# Lab notes: a minibinder against the ferrichrome receptor FcuA

The target was FcuA, a ferrichrome receptor from Enterobacteriaceae, possibly shown here as a single domain. The binder was a 72-residue minibinder. Nothing here was measured at the bench: structures and outcomes alike are computed.

Target sequence: MARFYAVLGAEYDIKPVEGLTATARVNHTGSQYADAANTKKLDSYTTLDLGVRYRMRLNADGNEMVWRAGVTNVTNEKYWSGVDDSGTYLSVGDPRTVRVSMSYDF

Starting design: RRRLVIRFEYHPDDGHDYIYVAARVYDRDGGSSSVVAIFRLAFRFPRRRRLRVSRRVIRRLFRFIERVLRDA

Computed backbone of the complex, before any changes:
Amino acid sequence: MARFYAVLGAEYDIKPVEGLTATARVNHTGSQYADAANTKKLDSYTTLDLGVRYRMRLNADGNEMVWRAGVTNVTNEKYWSGVDDSGTYLSVGDPRTVRVSMSYDF
Amino acid sequence: RRRLVIRFEYHPDDGHDYIYVAARVYDRDGGSSSVVAIFRLAFRFPRRRRLRVSRRVIRRLFRFIERVLRDA
């Protein structure tokens, strides 16, 4: 019961601002049968993620801070993300999500 | 080396306005990553008023950050 997965991503460096990058990603997941008898089918789905990333080097020793902000599933696609081994319990796909993160190496 | 990651998430299409906060510290020495500390919670912000964040929540987050930076 393997699902097909495809991802297409793009990044664009905004050159006037060093370390600033715009990002886009399209994610596609193929259909899957939900039960062993192949009588129920999870539909395929496609999601779009958009975001920006800002990378700051705080010193020469590699202490780096990265900020990310974006929206996953921009179109708010409704989908089932998976099913358990028995075919009984379906996982709900994540809705449109606004996310901001900071990472810091120390 | 270690990496601190703080993430805020918001789901605009939910019936409730919750902000989810997670902070994680990863140990990245030796070419692999493992989680050595986790901080998570959720809080609601009112749409019609100024955002009021619990001082307890903020203090707990900063205390966690301070501790992991001190141990570096």

The site centred on a target strand running from T97 to F106, flanked by loop residues D61 to N63 and G93 to R96. The first strand of the binder lay along it in the opposite direction. The backbones of binder residues 2, 4, 6, 8 and 10 hydrogen-bonded to F106, Y104, M102, V100 and V98 of the target. Between them, R3 formed a salt bridge with D105, E9 paired with R99, and R7 sat near R99 with the same charge. At the far end D13 paired with R96. The binder's helix added V68 and L69 against F106.

Each variant below was compared with the working design, the best found up to that point.

## Variant 1: V5L and D13Y

With V5L and D13Y together, predicted affinity decreased, and the working design stayed as it was. V5 had rested against S103 of the target, and D13 had paired with R96. The new complex could not be modelled with confidence, so the fate of those contacts is unknown. Tyrosine carries no negative charge to offer R96, a possible part of the loss.

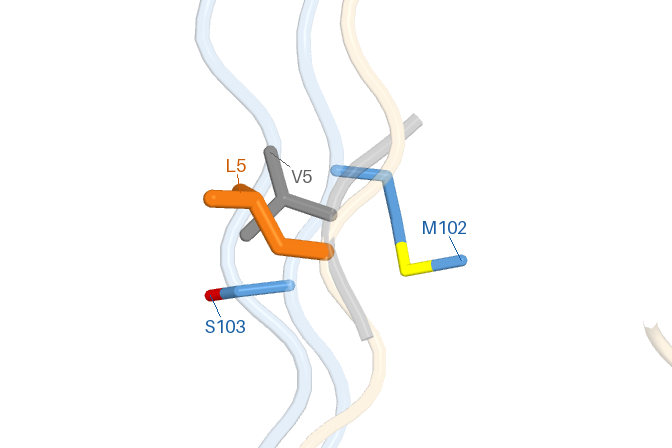
Close-up of V5L, with the old side chain gray, the new one orange, and target residues M102 and S103 blue. In every panel, a dashed line is a polar contact in that particular model; the description keeps to bonds found in a majority of the models.

## Variant 2: L4K and F8Y

The pair L4K and F8Y ranked far lower and was not kept. Both positions had met the target through backbone hydrogen bonds, L4 to Y104 and F8 to V100. No reliable placement came out of the model. L4K put a charge where a greasy side chain had been, which may have hurt, but the two substitutions cannot be separated.

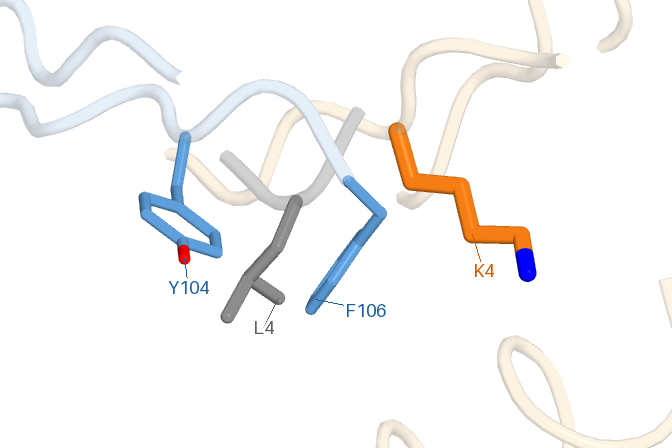
Close-up of L4K beside target residues Y104 and F106.

## Variant 3: R2I and R3M

Computed binding went down sharply with R2I and R3M, so the working design was unchanged. R2 had lain against F106, while R3 had touched S103 and held a salt bridge with D105. Methionine is uncharged and cannot replace that salt bridge, a likely contributor, although the modelled pose was too uncertain to check.

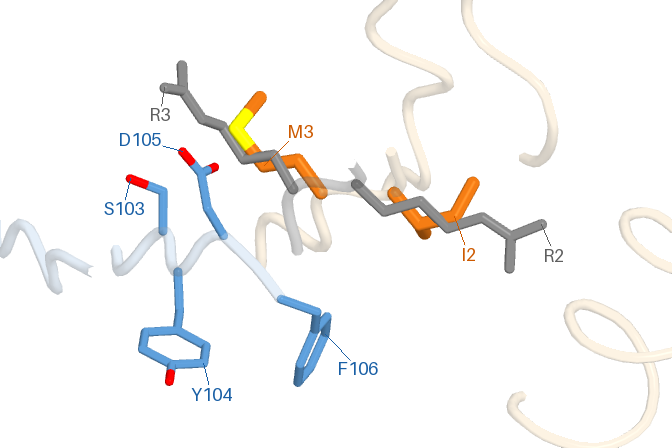
Close-up of R2I and R3M beside target residues S103, Y104, D105 and F106.

## Variant 4: I6M, H11N and P12N

I6M, H11N and P12N together left the predicted ranking about level, and the working design was retained. M6 kept both the backbone hydrogen bond and the packing at M102. N11 still hydrogen-bonded to T97 and also reached P95. N12 lost P12's contacts with R96 and V98. The swaps at 6 and 11 were similar in character, which may be why little changed overall.

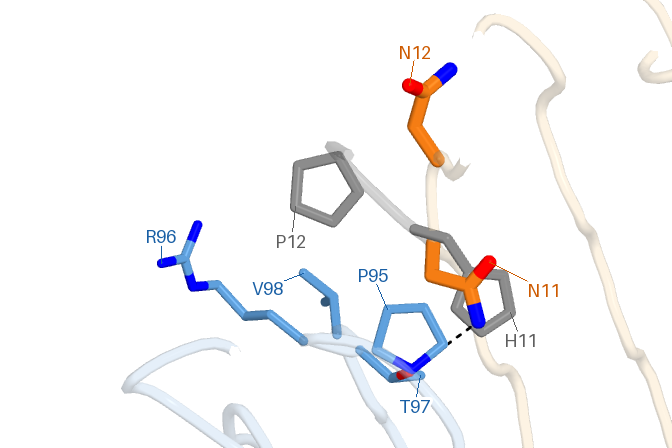
Close-up of H11N and P12N beside target residues P95, R96, T97 and V98.

## Variant 5: R2H, F8V and P12R

Predicted affinity increased with R2H, F8V and P12R, and this variant became the working design. H2 kept its backbone bond to F106 and still packed there; its aromatic ring plausibly suits that phenylalanine. V8 kept its backbone bond to V100. R12 only grazed P95, and D13 lost its salt bridge with R96. Elsewhere, binder R28 gained N63 and D105. The credit belongs to the set, not to any one substitution.

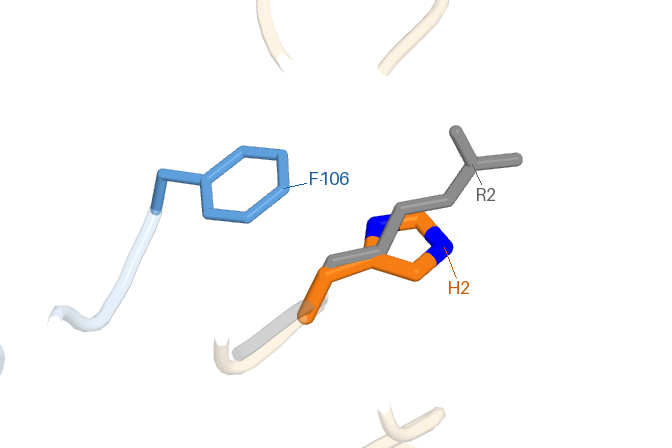
Close-up of R2H beside target residue F106.

## Variant 6: R7D and Y10A

R7D with Y10A made no real difference to computed binding, and the working design was not replaced. D7 removed the like charge near R99 and hydrogen-bonded to S101, but made no recorded contact with R99. A10 gave up the tyrosine's packing on V98 while keeping the backbone bond there. That surviving bond may explain why the smaller side chain was tolerated.

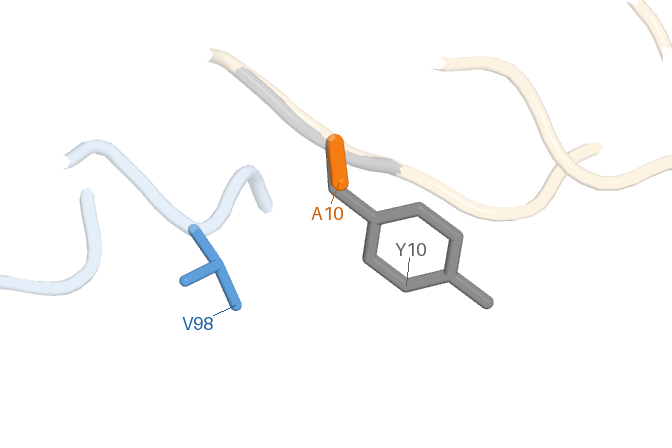
Close-up of Y10A beside target residue V98.

## Variant 7: V5A, R7Y and Y10S

The combination V5A, R7Y and Y10S ranked far lower and was dropped. The residues replaced had touched S103, R99 with S101, and V98 respectively. The interface could not be placed dependably, so no contact can be blamed. Alanine and serine are both smaller than what they replaced, and lost packing is one possible reason.

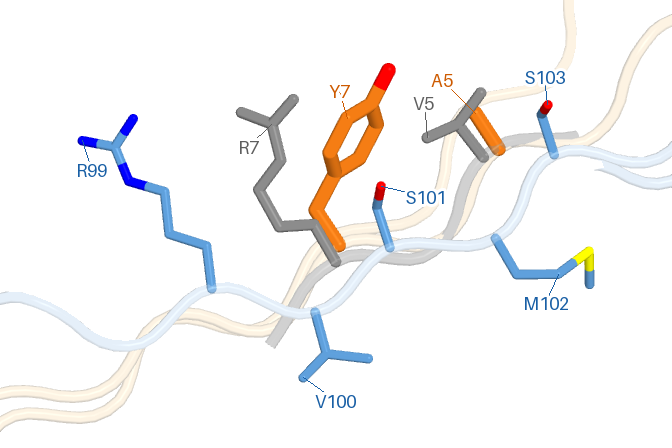
Close-up of V5A and R7Y beside target residues R99, V100, S101, M102 and S103.

## Variant 8: R3K and L4A

R3K and L4A brought a large drop in predicted affinity, leaving the working design in place. Lysine keeps the positive charge that R3 had offered to D105, so charge alone does not account for the result. L4A shortened a greasy side chain beside Y104. With the pose unresolved, the cause stays open.

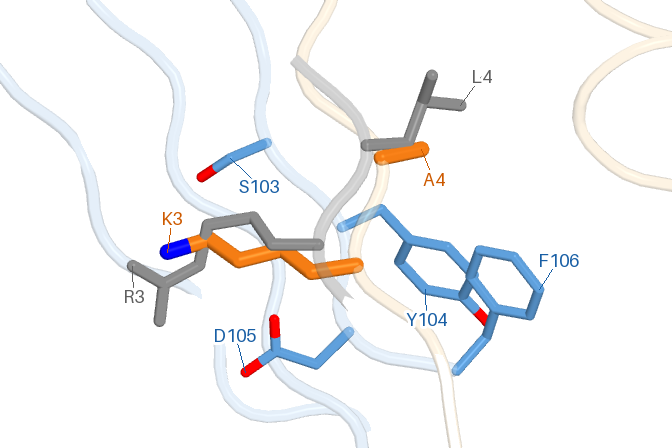
Close-up of R3K and L4A beside target residues S103, Y104, D105 and F106.

## Variant 9: R3P, E9R and Y10R

Far lower was also the predicted rank of R3P, E9R and Y10R, and the working design stood. R3P removed the partner of D105, and E9R set a positive charge where E9 had paired with the positive R99. Proline also fits poorly within a strand. Any of these may have contributed; the model gave no dependable complex to judge by.

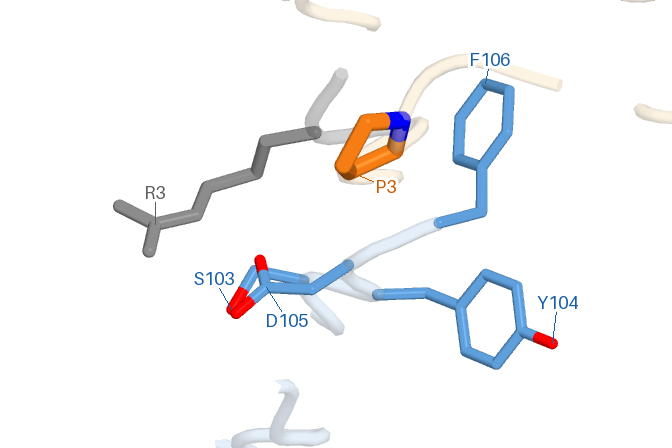
Close-up of R3P, the variant laid onto the earlier design's pose, beside target residues S103, Y104, D105 and F106.

## Variant 10: V5K and R28Y

For V5K and R28Y, computed binding fell a long way, and neither was carried forward. V5 had packed on S103. R28 had hydrogen-bonded to N63 and formed a salt bridge with D105, which an uncharged tyrosine cannot do. That loss is a reasonable suspect, but V5K changed at the same time and the bound arrangement was unclear.

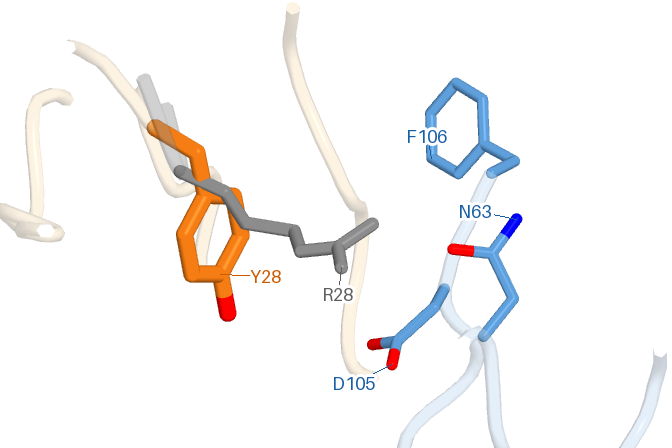
Close-up of R28Y, the variant laid onto the earlier design's pose, beside target residues N63, D105 and F106.

## Variant 11: R3H, R7E and A72M

R3H, R7E and A72M together ranked lower, so the working design held. H3 kept a hydrogen bond to D105 but not the salt bridge, and R28 lost its contacts with N63 and D105. E7 touched S101 without engaging R99, despite its opposite charge. M72 made only slight contact with F106. The weaker hold on D105 probably mattered.

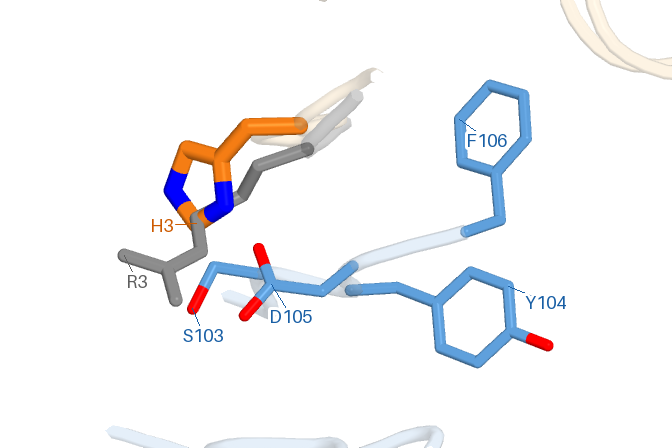
Close-up of R3H beside target residues S103, Y104, D105 and F106.

## Variant 12: L4A and E9R

L4A and E9R left the ranking roughly where it was, and the working design did not change. A4 kept the backbone bond to Y104. R9 gave up the salt bridge with R99 but formed one with D94, still touching T97. One charge pair replaced another, which may be why the balance held.

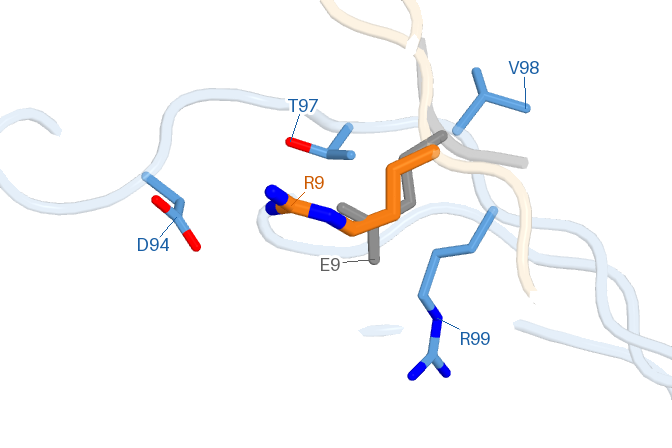
Close-up of E9R beside target residues D94, T97, V98 and R99.

## Variant 13: R7N and R48E

Predicted affinity increased with R7N and R48E, which became the working design. N7 only brushed V100 and S101, and the like charge beside R99 was gone. Easing that repulsion may have helped, though R7D had also removed it without a gain, so this is not a full explanation. Position 48 made no steady target contact before or after.

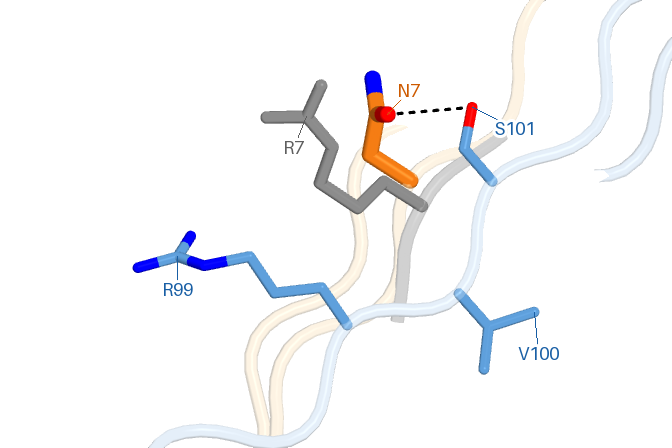
Close-up of R7N beside target residues R99, V100 and S101.

## Variant 14: R1Y and R3Y

R1Y and R3Y caused a steep fall in the predicted ranking and were not adopted. Y3 rested on D105 but could not form the salt bridge R3 had made, and R28 lost its packing there too. Y1 kept only a faint touch on F106, losing D61. An uncharged residue facing D105 is the likeliest weakness.

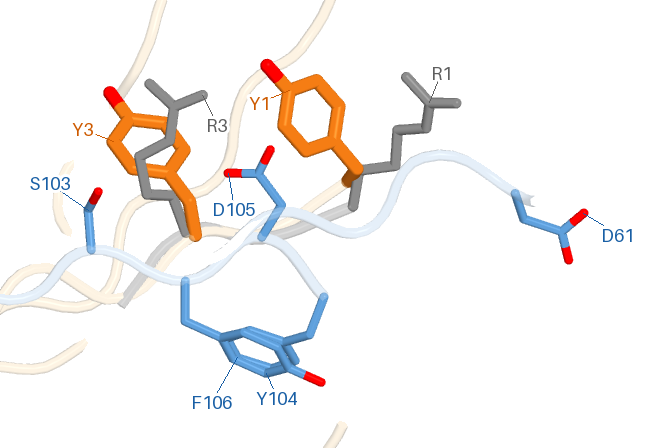
Close-up of R1Y and R3Y beside target residues D61, S103, Y104, D105 and F106.

## Variant 15: L4I and V5S

L4I with V5S ranked far lower, and the working design was kept. The contacts do not explain this. I4 held the backbone bond to Y104 and gained packing on Y104 and F106, S5 packed on S103, and R28 regained its salt bridge with D105.

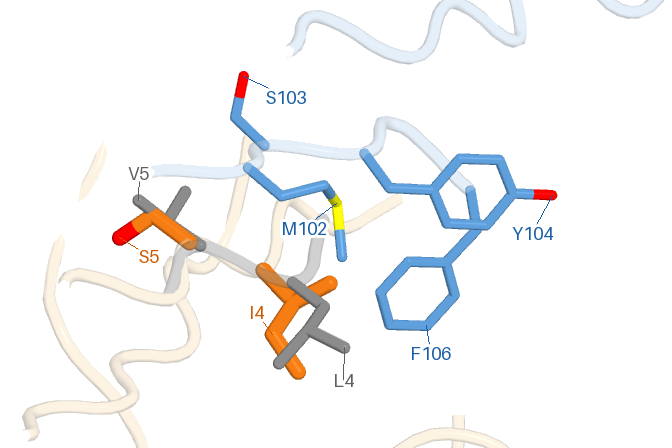
Close-up of L4I and V5S beside target residues M102, S103, Y104 and F106.

## Variant 16: D13R and V25F

Computed binding went up with D13R and V25F, and the pair entered the working design. D13 had no steady contact beforehand; R13 formed a salt bridge with D94 and its side chain hydrogen-bonded to the backbone of G93. F25 packed on F106, as V25 had. Placing a positive charge by D94 is a plausible source of the gain, but V25F may share the credit.

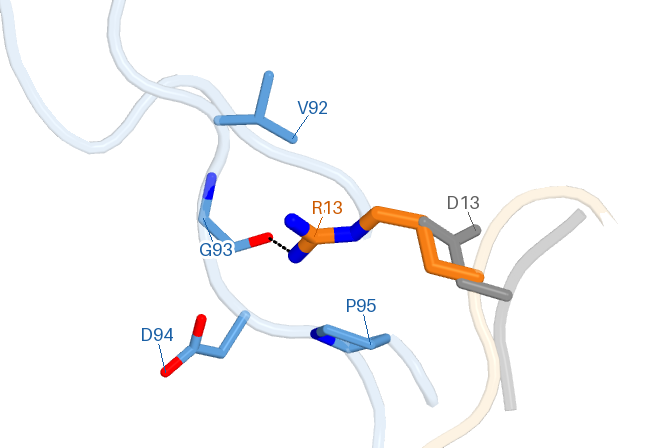
Close-up of D13R beside target residues V92, G93, D94 and P95.

## The final design

The last working design was the best overall, and its predicted rank was far higher than that of the starting design. It carried R2H, R7N, F8V, P12R, D13R, V25F and R48E, and its interface was modelled with confidence.

Final design: RHRLVINVEYHRRDGHDYIYVAARFYDRDGGSSSVVAIFRLAFRFPRERRLRVSRRVIRRLFRFIERVLRDA

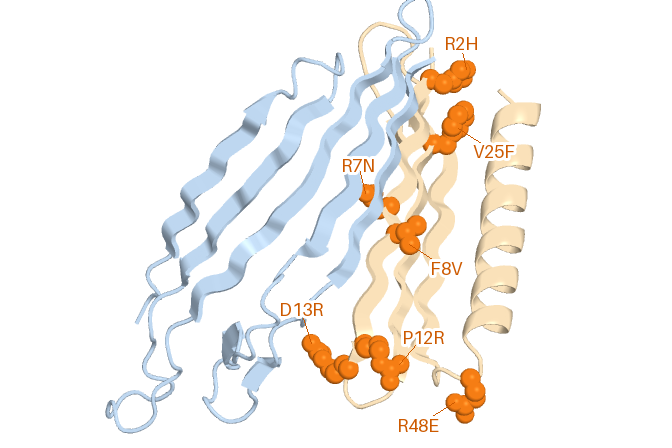
The whole final complex, target pale blue and binder pale orange, with side chains that differ from the start shown as orange spheres.

## What this target wants from a binder

The predictions favor a binder strand laid along T97 to F106, with backbone hydrogen bonds from positions 2, 4, 6, 8 and 10.

Position 3 gave the most consistent signal. Arginine there faces D105, and every variant that replaced it, even with lysine, ranked lower, though always alongside other substitutions. R28 supports the same acidic residue. Position 2 accepted histidine against F106, and position 25 accepted phenylalanine there.

At position 5, valine is the safer choice: leucine, alanine, lysine and serine all appeared in variants that ranked lower, none tested alone. Position 4 is less clear, since alanine was tolerated in one pairing and not in another; leucine remains the default. Position 6 took isoleucine or methionine.

Near R99, the predictions favor a neutral asparagine at position 7 over arginine, and glutamate at position 9, although arginine at 9 was tolerated once when it reached D94. At position 13, arginine suits D94. Position 10 tolerated alanine, while serine and arginine appeared only in variants that fell sharply.

What to avoid, on these predictions, is giving up the positive charge opposite D105, or changing several strand residues at once. A contact list that looks intact is no guarantee either, as L4I with V5S showed.